The starting design was a nanobody that sat against a largely helical site on a MerR family regulatory protein from an unclassified Caudoviricetes virus. All complexes here were predicted, and effects on binding were judged by computation rather than measured.

Target sequence: MEKNSKTFVGTIEAARLTGLSPNTVRSYLRKKLFPAPEVVIDHGDGHRTFGWAADTVTEWRDARHKKK

Starting nanobody, numbered sequentially along the chain: DVQLVESGGGLVQPGGSLRLSCAASGDTSRIIIMGWYRQAPGKQRELVATITFDGITYYADSVKGRFTISRDNAKNTVYLQMNSLRPEDTAVYYCNADLENRDEPAREYWGQGTLVTVSS

In silico complex, binder last:
Amino acid sequence: MEKNSKTFVGTIEAARLTGLSPNTVRSYLRKKLFPAPEVVIDHGDGHRTFGWAADTVTEWRDARHKKK
Amino acid sequence: DVQLVESGGGLVQPGGSLRLSCAASGDTSRIIIMGWYRQAPGKQRELVATITFDGITYYADSVKGRFTISRDNAKNTVYLQMNSLRPEDTAVYYCNADLENRDEPAREYWGQGTLVTVSS
């Protein structure tokens, strides 16, 4: 039976998809150089987890490649 | 440590142009992002433009089409070409650099700032 949930990739998988380190992805995000997260999971302790659709990340990667 | 030195600020009339430079020295091999922020009197510091070492850029909406950030990686220098300047662009402009850090958030470094005044 198919589940009615959406799948988002976190920072580590976004880094893998783009060939960047996770810390570079975090730096790019802070400086508006990476797509804004589509999902934010608030853990209630000040820690937040960010998520993106995989296509958002790969489309950004492909556009970045064209600018080179 | 990285040291950042800005230059190119000054007084210019509305509609004029200025080019800011920021030269980085020290442990520059780890720089992944450079950029420009500005702070007008009584206002919060705001992001103006950023650039990755491989040329990906961001511009604040207020400066798009008027400002261009560029870099010379061989000289570890970034430039901000500011055209069609307006009085609201008046601020101290700060150079900023982010260095790669495998185990912690990127370490940020700041220049001392250069004043840009746009006035008749």

The binder's Ile33, Thr50 and Thr52 covered a patch formed by the target's Tyr28, Lys31 and Leu33. Around it, the binder's Asp98 and Glu108 in CDR3 formed salt bridges with the target's Arg30 and Lys31, and Asp54 in CDR2 paired with the target's Arg64. Below, substituted residues are always the binder's and their contact partners the target's.

Trial 1 made A106L and E108D in CDR3, where Ala106 grazed Ser27 and Glu108 bridged Arg30 and Lys31. The pair was predicted to be neutral, so the start remained the working design. Leu106 reached Asn23 and Arg26 to no evident benefit, and the shorter Asp108 kept both salt bridges.

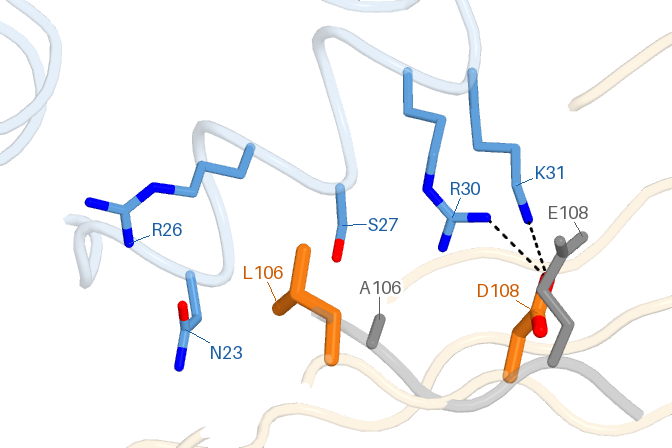
A106L and E108D near the target's Asn23, Arg26, Arg30 and Lys31, with old side chains gray, new ones orange and target residues blue. Only one of the repeated predictions is pictured each time, with dashes for its possible hydrogen bonds; some don't hold up in repeat predictions, and the text doesn't count them.

Trial 2 combined T52I, N96D and E108D. Thr52 lay against Tyr28 and Leu33, Asn96 hydrogen-bonded to Lys31, and Glu108 paired with Arg30 and Lys31. The variant was predicted to bind worse. Ile52 kept the same neighbors, while Asp96 formed a salt bridge with Lys31 and Asp108 held only Arg30. The new acid may simply have competed for a lysine that already had partners.

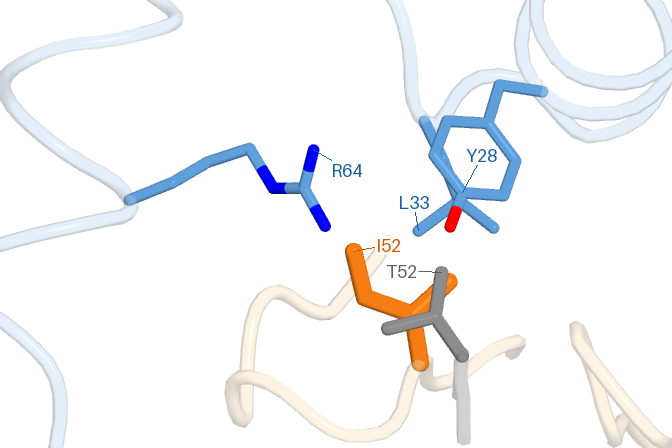
T52I beside the target's Tyr28, Leu33 and Arg64.

Trial 3 tested D54N and R102E with E108D. Asp54 paired with Arg64 and touched Lys68, the backbone of Arg102 bonded to Asn23, and Glu108 held its salt bridges. Predicted binding was far worse, and the complex could not be modelled reliably. Removing the charge opposite Arg64 was a plausible cause, though not an isolated one.

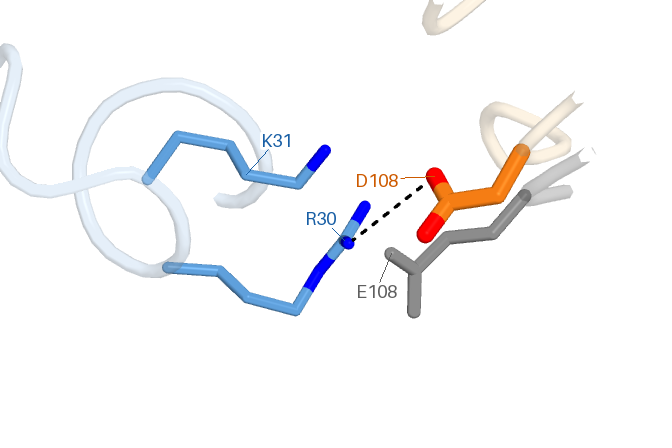
E108D with the target's Arg30 and Lys31.

Trial 4 introduced I33Q, T50I and A106S. Ile33 in CDR1 nestled among Ser27, Tyr28, Lys31 and Leu33; Thr50 touched the last two and bonded to the Lys31 backbone; Ala106 skimmed Ser27. The set was predicted to be strongly deleterious and gave no dependable placement. Polar glutamine may have suited the central patch poorly, and isoleucine could not supply the threonine's hydroxyl.

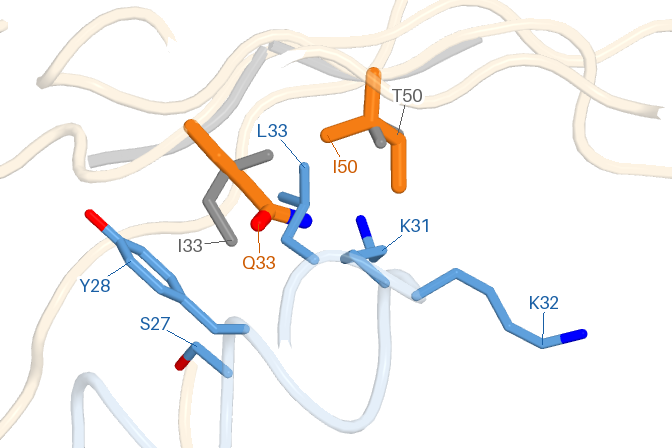
I33Q and T50I laid onto the earlier pose, near the target's Tyr28, Lys31 and Leu33.

In trial 5, I33R, E100D and E108D altered the central isoleucine, a glutamate that brushed Ser21, and the acid facing Arg30 and Lys31. This variant was predicted to bind far worse, with its position left uncertain. Arg33 would have brought a long, positive side chain into a nonpolar contact beside Lys31, making it the likeliest culprit.

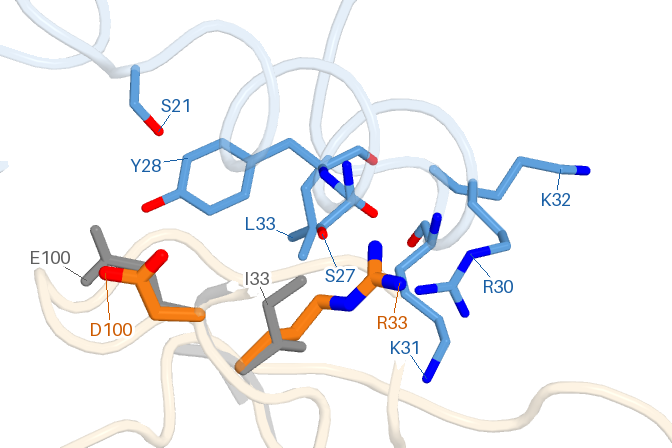
I33R and E100D laid onto the earlier pose, with the target's Ser21, Tyr28, Lys31 and Leu33.

Trial 6 repeated D54N, R102E and E108D and added I56P, at a CDR2 residue that rested on Arg64. It was predicted to bind worse than the working design, though less severely than trial 3. Pro56 touched Leu33 and Arg64, and Glu102 and Asp108 preserved their predecessors' bonds. Asn54 only grazed Arg64, suggesting that the missing salt bridge mattered.

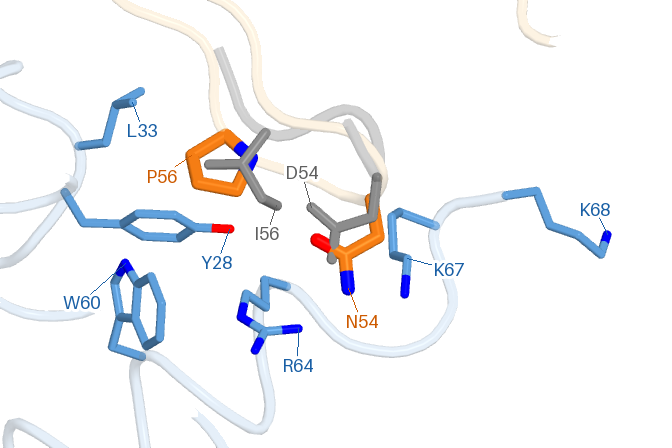
I56P and D54N near the target's Leu33, Trp60, Arg64 and Lys68.

Trial 7 paired D98Y with E104K. Asp98 bridged Arg30 and Lys31, whereas Glu104 scarcely met Asn23. The prediction was for much worse binding, and no trustworthy pose emerged. Both substitutions removed negative charge near a basic surface, but losing the well-connected Asp98 probably cost more.

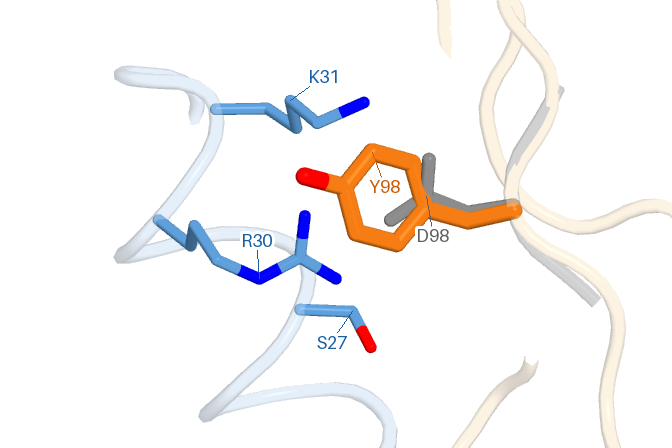
D98Y laid onto the earlier pose, beside the target's Ser27, Arg30 and Lys31.

Trial 8 made I56L and T57Q in CDR2, where Ile56 leaned on Arg64 and Thr57 lightly touched Leu33. The pair was predicted to bind better and became the working design. Leu56 now lay against Leu33 and Trp60, while Gln57 stayed marginal. Leucine's different branching probably let it reach a more hydrophobic surface, although it was not tested alone.

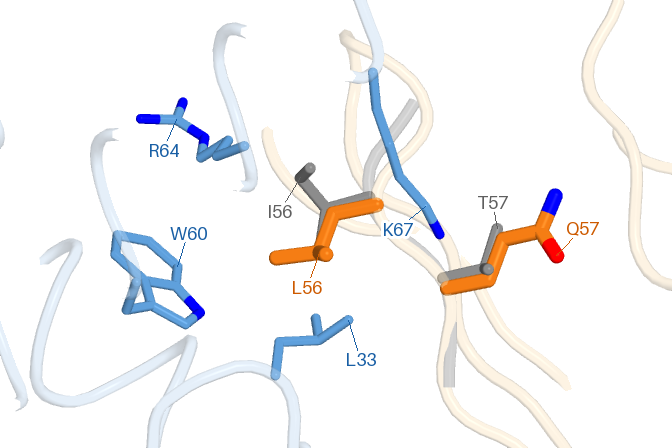
I56L and T57Q with the target's Leu33, Trp60 and Arg64.

Trial 9 applied I33L and T50Y to two residues that shared Lys31 and Leu33, with Thr50 also bonding to the Lys31 backbone. The change was predicted to be highly deleterious. Both new side chains lost Leu33, and the backbone bond disappeared. Fresh contacts from Tyr58 to Leu33 and from Asp98 to Ser27 did not compensate. The center seemed sensitive to shape, with little room for an aromatic ring.

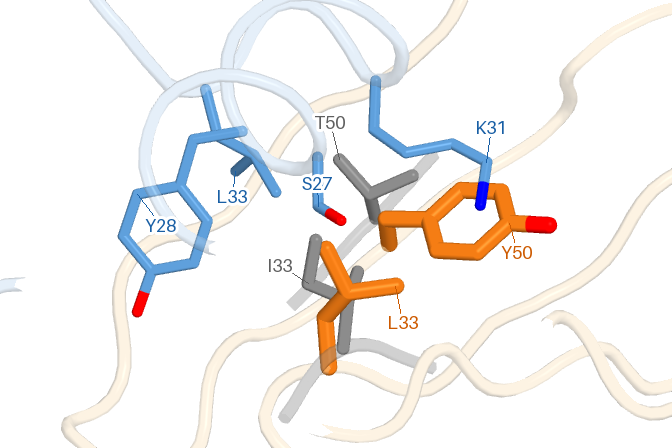
I33L and T50Y among the target's Ser27, Tyr28, Lys31 and Leu33.

Trial 10 combined I32F and D98R, replacing a CDR1 contact with Thr24 and the acid between Arg30 and Lys31. Much worse binding was predicted, without a credible arrangement of the complex. Arg98 would have faced two like charges, a likely source of repulsion; the phenylalanine's share was unknown.

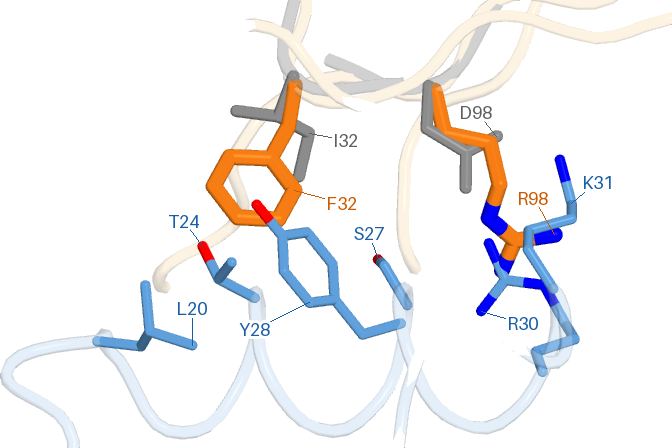
I32F and D98R laid onto the earlier pose, near the target's Thr24, Arg30 and Lys31.

Trial 11 tested E100Y and E104R. In the working design, Glu100 skimmed Thr24 and the backbone of Glu104 bonded to Asn23. The result was predicted to be neutral, and neither substitution was kept at this stage. Tyr100 only brushed Ser21 and Thr24, and Arg104 retained the bond, consistent with a backbone contact needing no particular side chain.

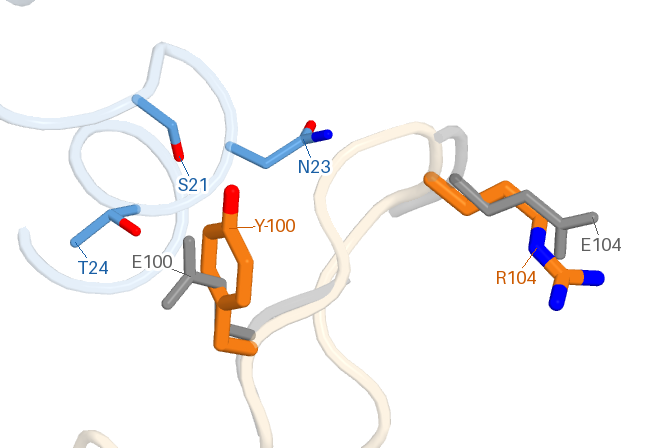
E100Y and E104R with the target's Ser21, Asn23 and Thr24.

Trial 12 introduced Y58N and E104T, where Tyr58 in CDR2 rested on Lys32 and Glu104 bonded through its backbone to Asn23. The variant was predicted to bind worse. Asn58 touched Lys32 and Leu33, and Thr104 kept the bond, so the contacts did not explain the decline.

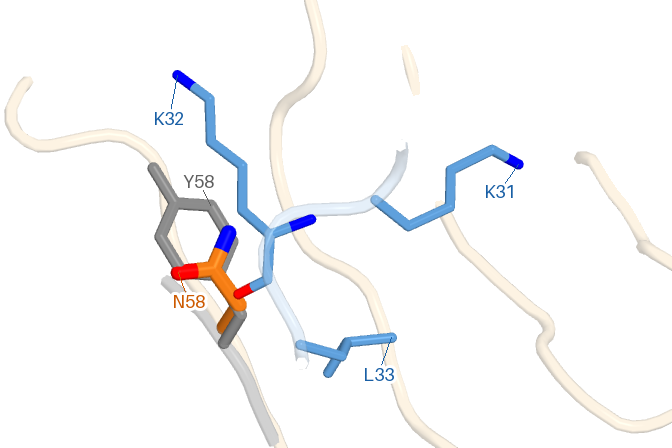
Y58N beside the target's Lys31, Lys32 and Leu33.

Trial 13 swapped the lengths of the acids facing Arg30 and Lys31, through D98E and E108D. Although charge was conserved, the pair was predicted to be strongly deleterious. Glu98 kept both salt bridges and bonded to Ser27, but Asp108 lost Arg30. Since E108D had been tolerated in trial 1, the longer Glu98 probably disturbed the shared geometry.

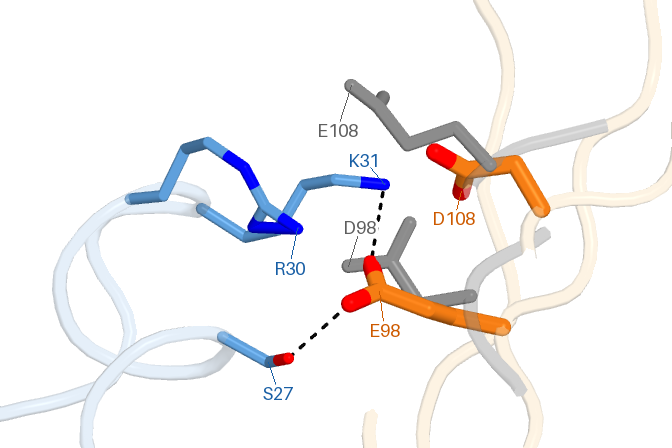
D98E and E108D with the target's Ser27, Arg30 and Lys31.

Trial 14 made D54F and P105D. Asp54 now paired with both Arg64 and Lys68, and Pro105 grazed Asn23. Binding was predicted to be worse. Phe54 lay against Tyr28 and Arg64, Asp105 made no lasting contact, and the binder's Asn101 lost its backbone bond to Asn23. Aromatic packing apparently could not replace the salt bridges, though removing proline may also have loosened CDR3.

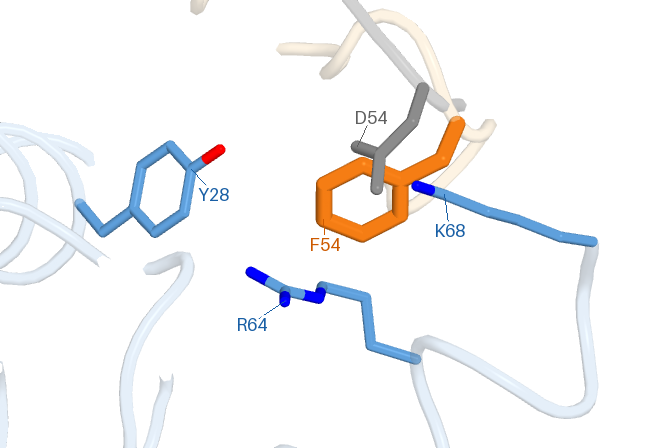
D54F near the target's Tyr28, Arg64 and Lys68.

Trial 15 brought together T50A, Y58S, R102K and E104R. Thr50 bonded to the Lys31 backbone and touched Leu33, Tyr58 lay on Lys32, and Arg102 and Glu104 were at Asn23. The set was predicted to be beneficial, and all four entered the working design. Ala50 kept Leu33, while Ser58 took over the bond to Lys31 and touched Lys32 and Leu33. Lys102 and Arg104 only grazed Asn23. The two smaller CDR2 residues may have worked jointly to allow a closer fit.

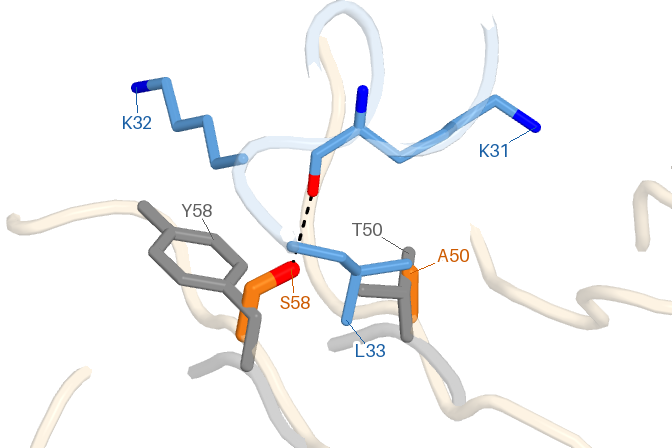
T50A and Y58S with the target's Lys31, Lys32 and Leu33.

Trial 16 combined D54G, D98E and E108D, at acids then paired with Arg64, with Arg30 and Lys31, and with Arg30, respectively. The variant was predicted to bind far worse. Gly54 lost contact, and the binder's Leu56 shifted from Leu33 to Arg64. Glu98 kept its bridges and reached Ser27, while Asp108 held only Lys31. This echoed trial 13, probably compounded by the missing charge at position 54.

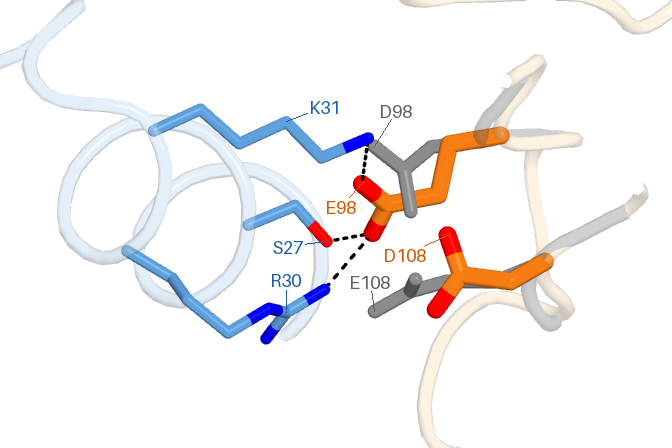
D98E and E108D beside the target's Ser27, Arg30 and Lys31.

Trial 17 tested F53D, E100Y and N101L. Phe53 in CDR2 brushed Tyr28 and Arg64, Glu100 skimmed Thr24, and the backbone of Asn101 bonded to Asn23. Better binding was predicted, and all three were carried forward. Asp53 grazed Tyr28, Tyr100 grazed Ser21 and Thr24, and Leu101 had no steady partner. These contacts did not account for the gain, though Asp53 may have complemented the positive charge nearby.

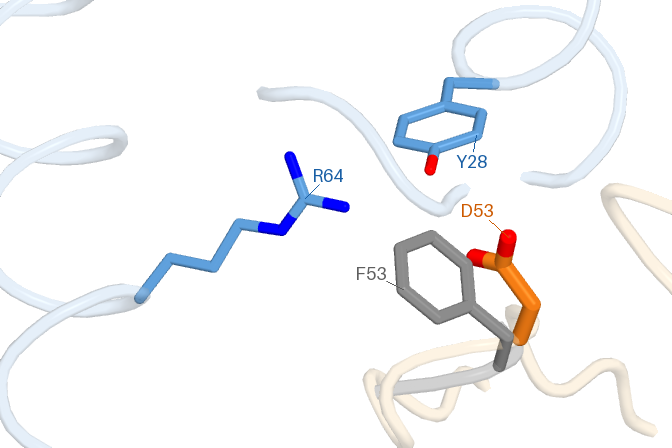
F53D near the target's Tyr28 and Arg64.

That variant was the best overall, with a confidently modelled interface, and was predicted to bind far better than the start. It carried T50A, F53D, I56L, T57Q, Y58S, E100Y, N101L, R102K and E104R.

Final sequence: DVQLVESGGGLVQPGGSLRLSCAASGDTSRIIIMGWYRQAPGKQRELVAAITDDGLQSYADSVKGRFTISRDNAKNTVYLQMNSLRPEDTAVYYCNADLYLKDRPAREYWGQGTLVTVSS

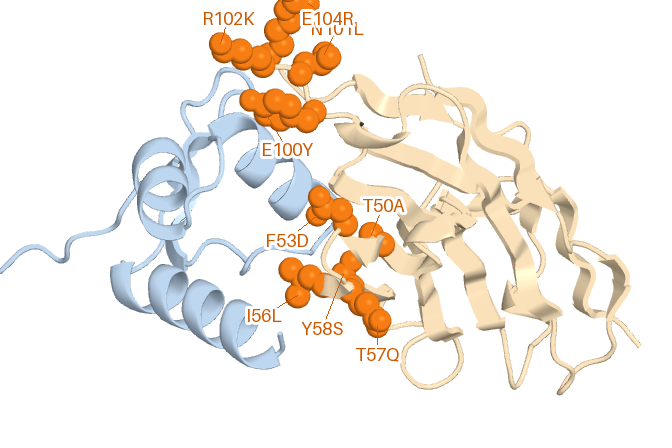
The final complex, with the target pale blue, the binder pale orange and side chains that differ from the start as orange spheres.

For this target, the predictions favored a snug, mostly nonpolar center flanked by well-placed acids. On the binder, that meant Ile33 and Thr52 over the target's Tyr28 and Leu33, Leu56 against Leu33 and Trp60, and a small Ala50 paired with Ser58 bonding to the Lys31 backbone. They favored Asp54 facing Arg64 and Lys68, a neutral Asn96 at Lys31, and specifically aspartate at 98, supported by an acid at 108, opposite Arg30 and Lys31. The CDR3 stretch from 100 to 106 appeared more tolerant. Variants that replaced Ile33 or Asp98, enlarged position 50 or removed the charge at 54 were consistently predicted to bind worse, although each also carried other substitutions.